Fitting a minibinder to a RelE/ParE family toxin

How can a small protein cover a surface where oily side chains lie among charged ones? Burying a hydrocarbon is generally favorable, but taking a charge out of water is costly unless it finds a partner. This mixed, largely helical site belongs to a type II toxin-antitoxin system RelE/ParE family toxin from Rhodospirillales.

Target sequence: MLYYLVVYFFWRNKPGKSFVRVFTNKPFDRWAKKTTITDNQLVNAAVEVVRGEWDADLGGALYKKRIAETGKGKSGSYRTLIAMKVNGTVFFLHGFKKNDKGNITGKEKAELKKLAKVYVRLTDVQLNIAKIGKALREIKNG

The starting binder has 64 residues and meets the target with two helices.

Starting sequence: EEKKKKKEEEKKIRKEIKKLLKELRKLLKSMEEDEKKSGSSTLKWIIKIVKNMVKEMEKPLKKV

Predicted complex (target, then binder):
């Protein structure tokens, strides 16, 4: 009984890795270099968010997602803030360790939602210019 | 014919860049006002993201 429901739900809600486009930015990458986070972990986290497996829905296409420290499991310390388009394009906006930052304030959240709105409305032309100039970095998954 | 098509595409690209720059500059002003009042380190990092985007969007416009 549960096996069929689990297989059906898993199949129906599992986008492939190659379907998801994942972007970071320069401040995020600079921060991530000081962490154990790998590009593969970012892609996996993005795929989970596309599947609805976020840690918090902050509204306005803005999501919170934890990334485990290598060898520590999901109770590990990294938090990321993600903007996601309905077509499965994911933008990592900001990252921090649990102990370095408390809750995001209402004002911080409001400004992040404005930024998320800009990102999810980027056209292909605008995305390409940002990639060429390295304001955004696309993580190749495959 | 090919030259005309390329010129029309460049004009469209410039229009899209200018539209995004207007949005980014408006956002940047809002974030800087909020950061000035709060001193938020999170807003400081987000401001850097927006500034980097403004900088890169301005480059194609300056070459014409």
């Amino acid at each position: 009984m549960l096996y069929y429901l689990v297989v059906y739900f898993f199949w129906r809600n599992k986008p492939g890795k190659s379907f998801v486009r994942v972007f970071t930015n320069k401040p995020f990458d600079r921060w991530a270099k000081k962490t154990t986070i790998t590009d593969n972990q970012l892609v996996n986290a993005a795929v989970e968010v596309v599947r609805g497996e976020w840690d918090a829905d902050l509204g306005g296409a803005l999501y919170k997602k934890r990334i485990a420290e290598t060898g520590k499991g999901k109770s590990g310390s990294y938090r990321t803030l993600i903007a996601m388009k309905v077509n499965g394009t994911v933008f990592f906006l900001h990252g921090f360790k649990k102990n370095d930052k408390g809750n995001i304030t209402g004002k911080e959240k409001a400004e992040l939602k404005k930024l998320a709105k800009v990102y999810v409305r980027l056209t292909d032309v605008q995305l390409n210019i940002a990639k060429i100039g390295k304001a955004l970095r696309e993580i190749k998954n495959g | 014919e090919e030259k005309k098509k390329k010129k029309e595409e460049e004009k469209k690209i410039r229009k899209e860049i200018k539209k995004l720059l207007k949005e980014l500059r408006k956002l940047l002003k809002s974030m800087e006002e909020d950061e000035k009042k709060s001193g938020s380190s999170t807003l400081k990092w987000i401001i850097k993201i927006v500034k980097n985007m403004v900088k890169e969007m301005e480059k194609p416009l300056k070459k014409v």

Nothing here is measured: structures and outcomes alike come from computation. Each step makes substitutions in the parent sequence, the best design so far, and is compared with it. Residues belong to the binder unless labelled as the target's.

Step 1. What does p.Lys37Gln + p.Thr42Ser do?

Prediction: Affinity is expected to stay about the same, so the parent sequence is kept. Position 37, in the first helix, has no lasting contact either way. In the second helix, Thr42 rests against target Glu108, which the smaller serine only grazes, apparently at little cost.

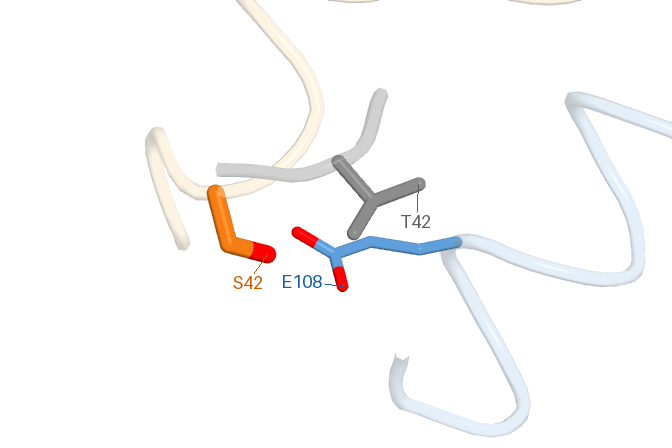
The p.Thr42Ser site beside target Glu108, old binder overlaid on the new pose, with the old side chain gray, the new one orange and target residues blue. Here and below, any dashes link polar atoms that lie close in one sampled model; the text counts only contacts that most of the models share.

Step 2. How does p.Ile13Asp + p.Leu20Asp + p.Glu56Asp fare?

Prediction: A large loss, with no reliable binding arrangement. In the parent sequence, Ile13 lies on target Val125, Leu20 on target Leu122 and Gln126, and Glu56 on target Gly133 and Ala135. Aspartate is short, charged and a poor helix former, so it plausibly suits these mostly nonpolar contacts badly.

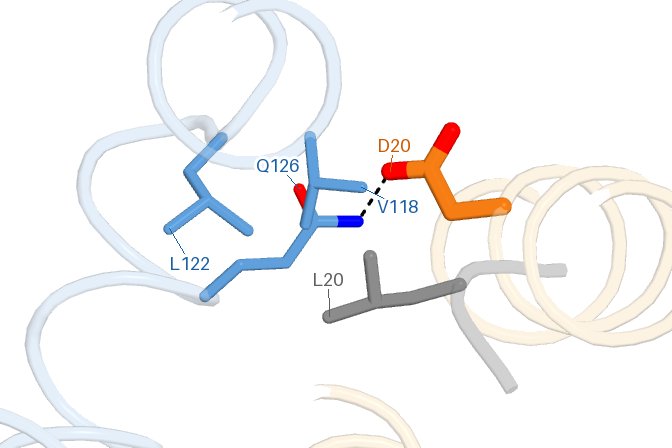
The p.Leu20Asp site with target Val118, Leu122 and Gln126.

Step 3. What follows from p.Thr42Asn + p.Met53Val?

Prediction: The calculation disfavors the pair. Met53, in the second helix, reaches target Leu122, Ala130 and Leu136, whereas valine only brushes target Asn25 and Tyr119. Asn42 makes scant contact, and the binder shifts. Lost nonpolar reach at 53 is a likely cause, though untested alone.

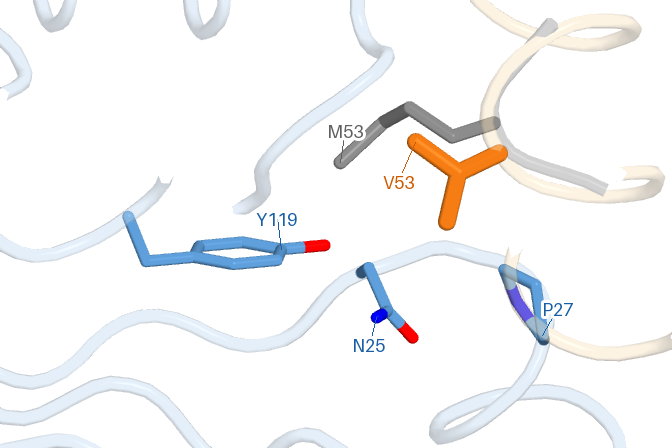
The p.Met53Val site with target Asn25, Pro27 and Tyr119, old binder overlaid on the new pose.

Step 4. What is the effect of p.Glu10Arg + p.Thr42Glu?

Prediction: Affinity is expected to increase, and this becomes the parent sequence. Position 10 makes no persistent contact before or after. Glu42 extends beyond threonine's reach to hydrogen-bond with target Thr105 and lie against target Lys107 and Glu108. These additions may outweigh repulsion from Glu108, although Arg10 could contribute through overall charge.

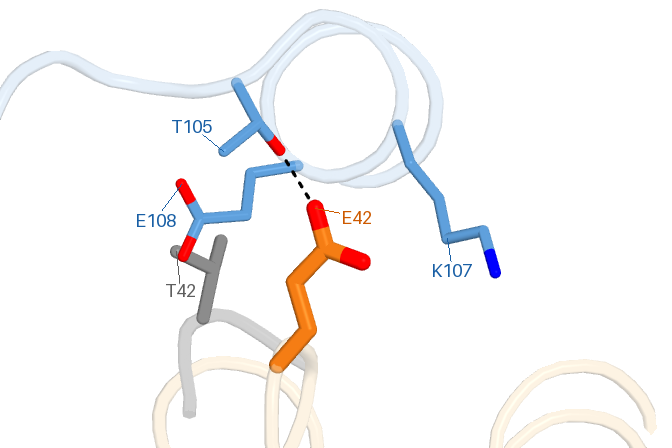
The p.Thr42Glu site with target Thr105, Lys107 and Glu108, old binder overlaid on the new pose.

Step 5. Where does p.Met31His + p.Asn52Gln lead?

Prediction: To a loss of affinity. His31, in the first helix, keeps methionine's contact with target Glu111 and adds a hydrogen bond. Gln52 keeps asparagine's contact with target Pro27, touches target Lys26 and hydrogen-bonds to target Arg30. Such bonds may do little more than replace bonds to water, while Leu24 loses its contact with target Val118.

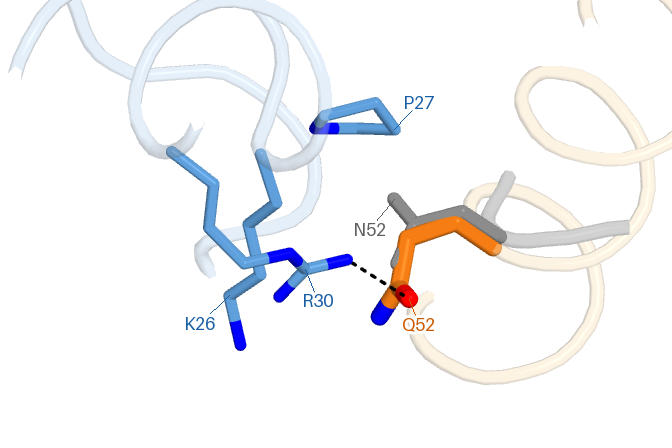
The p.Asn52Gln site with target Lys26, Pro27 and Arg30.

Step 6. What happens with p.Glu16Gln + p.Ile46Leu + p.Met57Tyr?

Prediction: Affinity falls sharply, and no dependable complex emerges. In the parent sequence, Glu16 hydrogen-bonds to target Thr123 and Gln126, Ile46 sits against target Glu108 and Leu112, and Met57 covers target Ile129 and Ala130. Removing a charge, moving a branch and adding a ring could each disturb the fit.

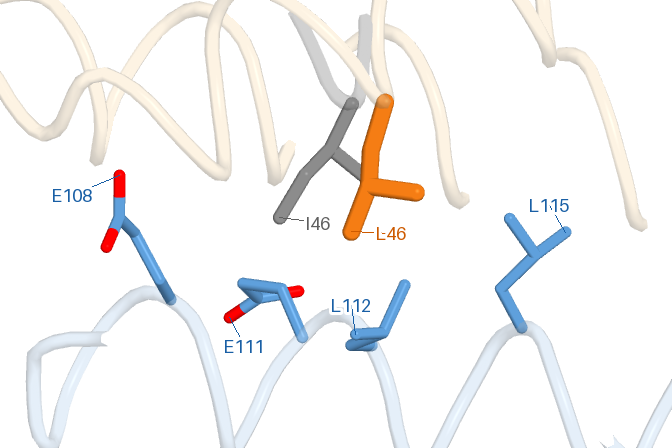
The p.Ile46Leu site with target Glu108, Glu111, Leu112 and Leu115, variant overlaid on the earlier pose.

Step 7. How does p.Asn52Gln + p.Met57Tyr compare?

Prediction: It is expected to reduce affinity. Gln52 trades target Pro27 for Lys26. Tyr57 keeps target Ile129 and hydrogen-bonds to the backbone of target Gln126, but leaves target Ala130, perhaps because a rigid ring adapts less well than methionine. The complex still forms in the model, so tyrosine alone seems not to explain step 6.

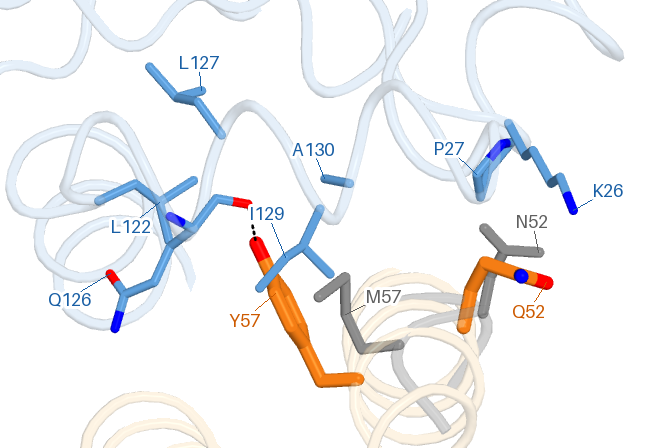
The p.Met57Tyr + p.Asn52Gln sites with target Lys26, Pro27, Gln126, Ile129 and Ala130.

Step 8. What comes of p.Glu1Phe + p.Met31His?

Prediction: Affinity decreases. Position 1, at the chain's tip, holds no steady contact as either residue, so suspicion falls on His31. It again hydrogen-bonds to target Glu111, and, as in step 5, Asp34 loses its packing against target Lys107 and Ile49 leaves target His94. Methionine's flexibility may matter more than the added bond.

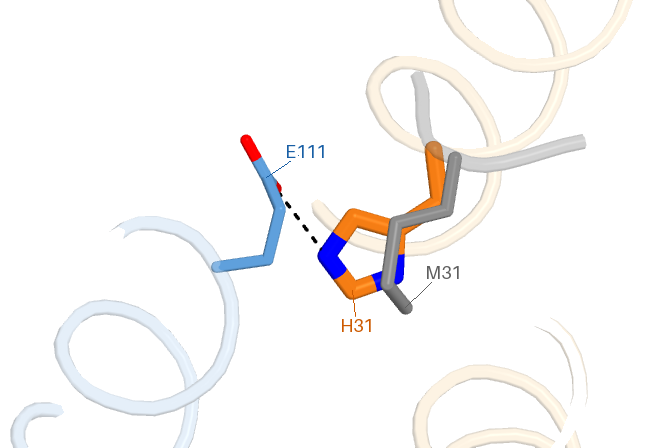
The p.Met31His site with target Glu111.

Step 9. What does p.Leu27Arg + p.Lys48Thr + p.Ile49Leu change?

Prediction: The result is a loss. Leu27, in the first helix, lies on target Lys114 and Leu115. Arginine forms a salt bridge with target Glu111, but gives up Leu115 and brings positive charge near Lys114. Leu49 also leaves target Leu115, touching target Pro27 and His94, while position 48 has no stable contact. Uncovering that target leucine may be the cost.

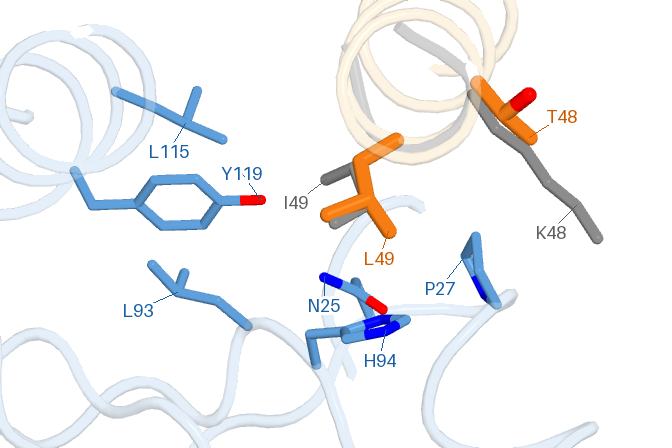
The p.Ile49Leu + p.Lys48Thr sites with target Pro27, His94 and Leu115.

Step 10. What about p.Asp34Gln + p.Trp45Glu + p.Ile49Gln?

Prediction: This combination is disfavored by the calculation. Trp45, in the second helix, spreads over target Leu81, His94, Lys101, Glu108 and Leu112, whereas glutamate offers a salt bridge to target Arg30. Gln49 exchanges contact with target His94 and Leu115 for hydrogen bonds to target Asn25 and Tyr119, and Gln34 forfeits the salt bridge to target Lys107. The new polar links seem not to repay the lost packing.

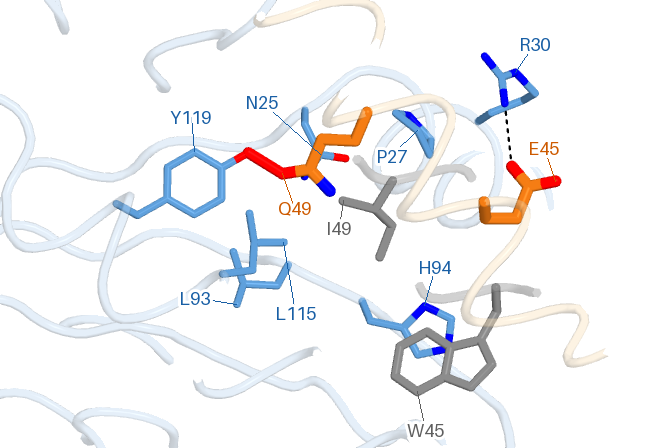
The p.Ile49Gln + p.Trp45Glu sites with target Asn25, Arg30, His94, Leu115 and Tyr119.

Step 11. How does the design respond to p.Glu42Lys + p.Ile46Lys?

Prediction: Affinity drops steeply, leaving no credible placement of the binder. Glu42 has a hydrogen bond to target Thr105, and Ile46 contacts target Glu108 and Leu112. Although lysines might pair with that glutamate, one could be repelled by target Lys107 and the other could bury charge against the leucine.

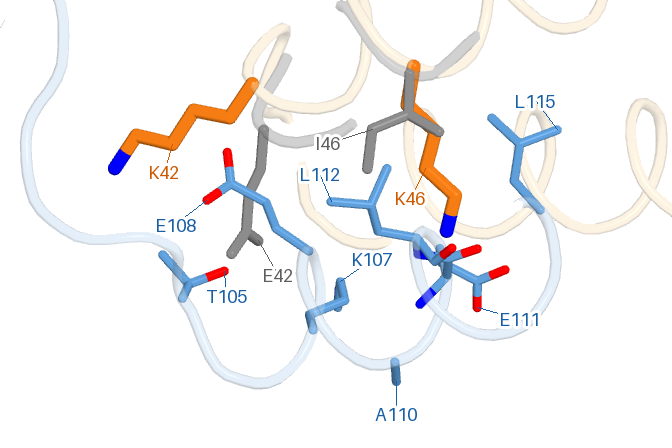
The p.Glu42Lys + p.Ile46Lys sites with target Thr105, Lys107, Glu108 and Leu112, variant overlaid on the earlier pose.

Step 12. What results from p.Leu27Ile + p.Trp45Asn?

Prediction: The calculation strongly disfavors it and settles on no trustworthy complex. Asparagine is probably too small and polar to replace tryptophan against target Leu81, His94 and Leu112. Isoleucine, branching nearer the backbone, may also disturb Leu27's fit on target Lys114 and Leu115.

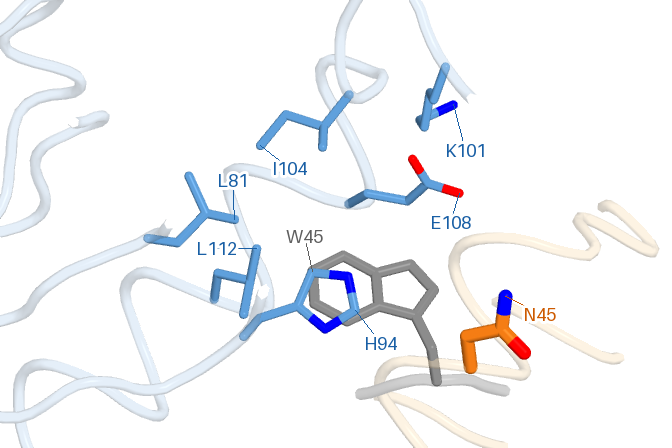
The p.Trp45Asn site with target Leu81, His94, Lys101, Glu108 and Leu112.

Step 13. And p.Leu27Trp + p.Asp34Trp + p.Trp45Thr?

Prediction: A large loss, with the binder's position unresolved. Threonine removes the broad ring at 45, while bulky rings replace Leu27, beside target Leu115, and Asp34, the partner of target Lys107. Every replacement of Trp45 so far accompanies a predicted loss, suggesting that its surface matters, though none is made alone.

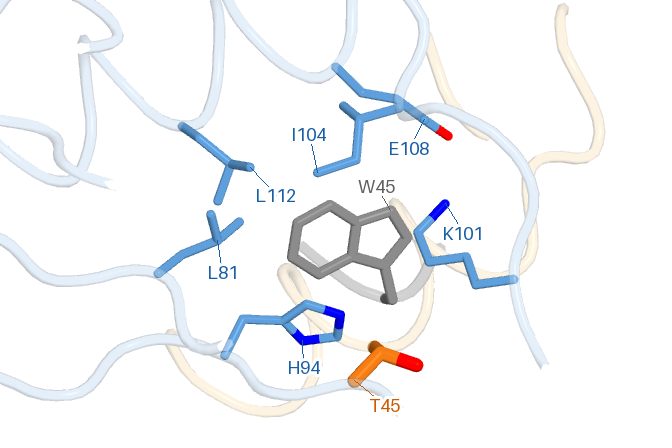
The p.Trp45Thr site with target Leu81, His94, Lys101, Glu108 and Leu112.

Step 14. What does p.Glu42Val + p.Glu56Val + p.Pro60Ala bring?

Prediction: These second-helix substitutions are expected to enhance affinity, and all enter the parent sequence. Val42 gives up the bond to target Thr105 but lies against target His94, Lys101 and Glu108 without charge repulsion. Val56 trades a salt bridge with target Lys26 for nonpolar contact with target Ile129 and Gly133, keeping Ala135. Ala60 touches target Ile129 less than proline does, but may steady the helix. The credit cannot be divided.

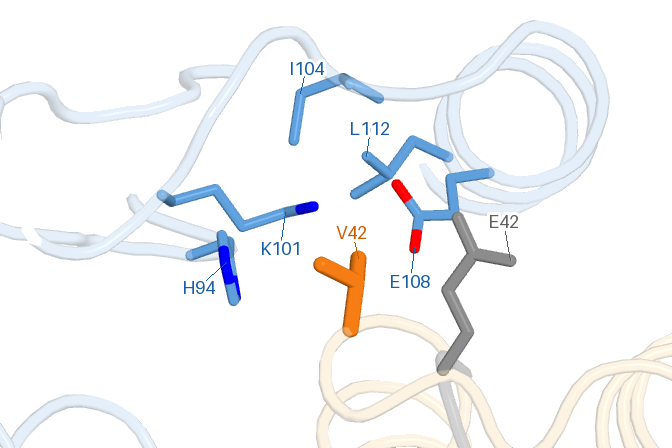
The p.Glu42Val site with target His94, Lys101 and Glu108, old binder overlaid on the new pose.

Step 15. What is the outcome of p.Ile17Val + p.Met31His + p.Val42Glu?

Prediction: Affinity decreases. Shortening Ile17 nearly removes its contact with target Ile129, and His31 again bonds to target Glu111. Glu42 regains target Thr105, along with the nearby like charge of target Glu108. Glutamate features in the predicted gain of step 4, but there it replaces threonine and has different companions.

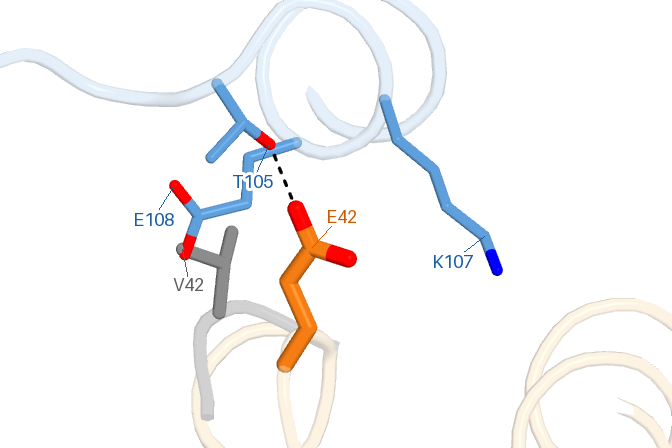
The p.Val42Glu site with target Thr105, Lys107 and Glu108, old binder overlaid on the new pose.

Step 16. How does p.Glu16Arg + p.Leu20Met perform?

Prediction: This first-helix pair is expected to reduce affinity. Met20 retains leucine's contacts with target Leu122 and Gln126. Arg16 keeps a backbone hydrogen bond with target Gln126, but loses the bond to target Thr123 and contact with target Val125. A carboxylate may cap the start of that target helix better.

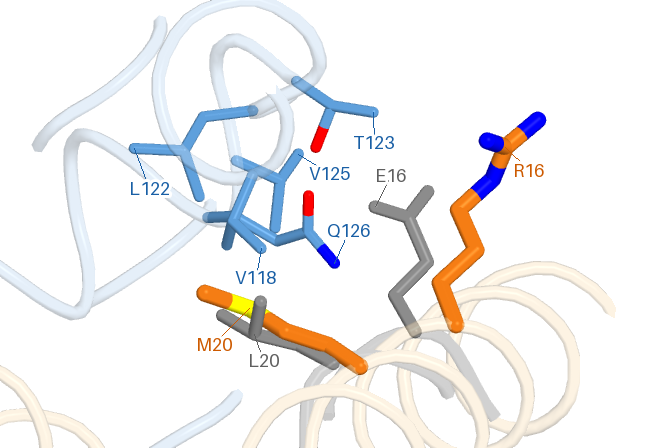
The p.Glu16Arg + p.Leu20Met sites with target Leu122, Thr123, Val125 and Gln126.

Step 17. What happens with p.Glu23Met + p.Leu43Lys + p.Val50Trp?

Prediction: Affinity decreases greatly. Met23 settles on target Val118, which glutamate only grazes. Trp50 covers target Leu115, Val118 and Tyr119, where valine scarcely reaches Leu115. However, Leu27 loses target Lys114 and Leu115, and Lys43 keeps only target Glu111, leaving Glu108. The large ring may crowd out existing packing.

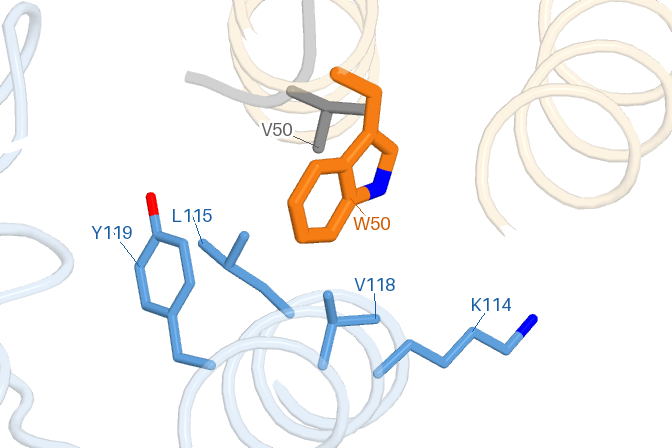
The p.Val50Trp site with target Lys114, Leu115, Val118 and Tyr119.

The best design overall comes from step 14. It carries p.Glu10Arg + p.Thr42Val + p.Glu56Val + p.Pro60Ala relative to the start, with higher predicted affinity and a confidently modelled interface.

Final sequence: EEKKKKKEERKKIRKEIKKLLKELRKLLKSMEEDEKKSGSSVLKWIIKIVKNMVKVMEKALKKV

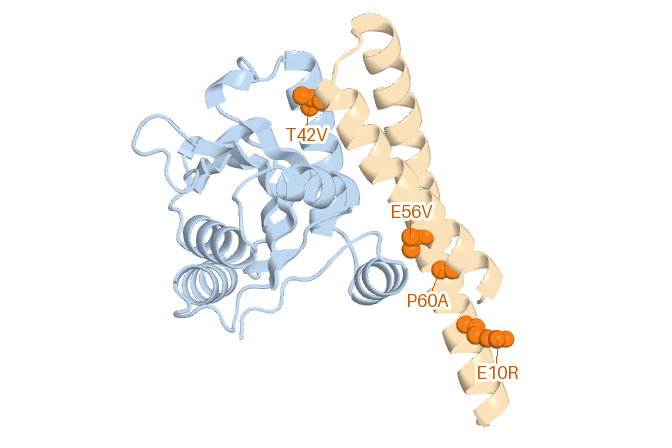
The final complex, target pale blue and binder pale orange, with side chains that differ from the start as orange spheres.

What does this target want? The predictions favor a continuous nonpolar face, though the evidence comes from combined substitutions. On the second helix, they favor a broad aromatic at 45, now against target Pro27, Phe28, Trp31 and His94, and isoleucines at 46 and 49 around target Leu115. Flexible methionines at 53 and 57 flank target Ala130, with valines at 42 and 56 and alanine at 60.

On the first helix, the predictions favor aliphatic side chains at 13, 17, 20 and 27, covering target Val125, Ile129, Leu122 and Leu115 respectively, with methionine at 31 and glutamate at 16 to bond with target Thr123. They disfavor charges at the aliphatic positions, histidine at 31, shrinking Trp45 or Met53, and probably bulk at 50. A new hydrogen bond or salt bridge is generally not favored when it costs existing packing.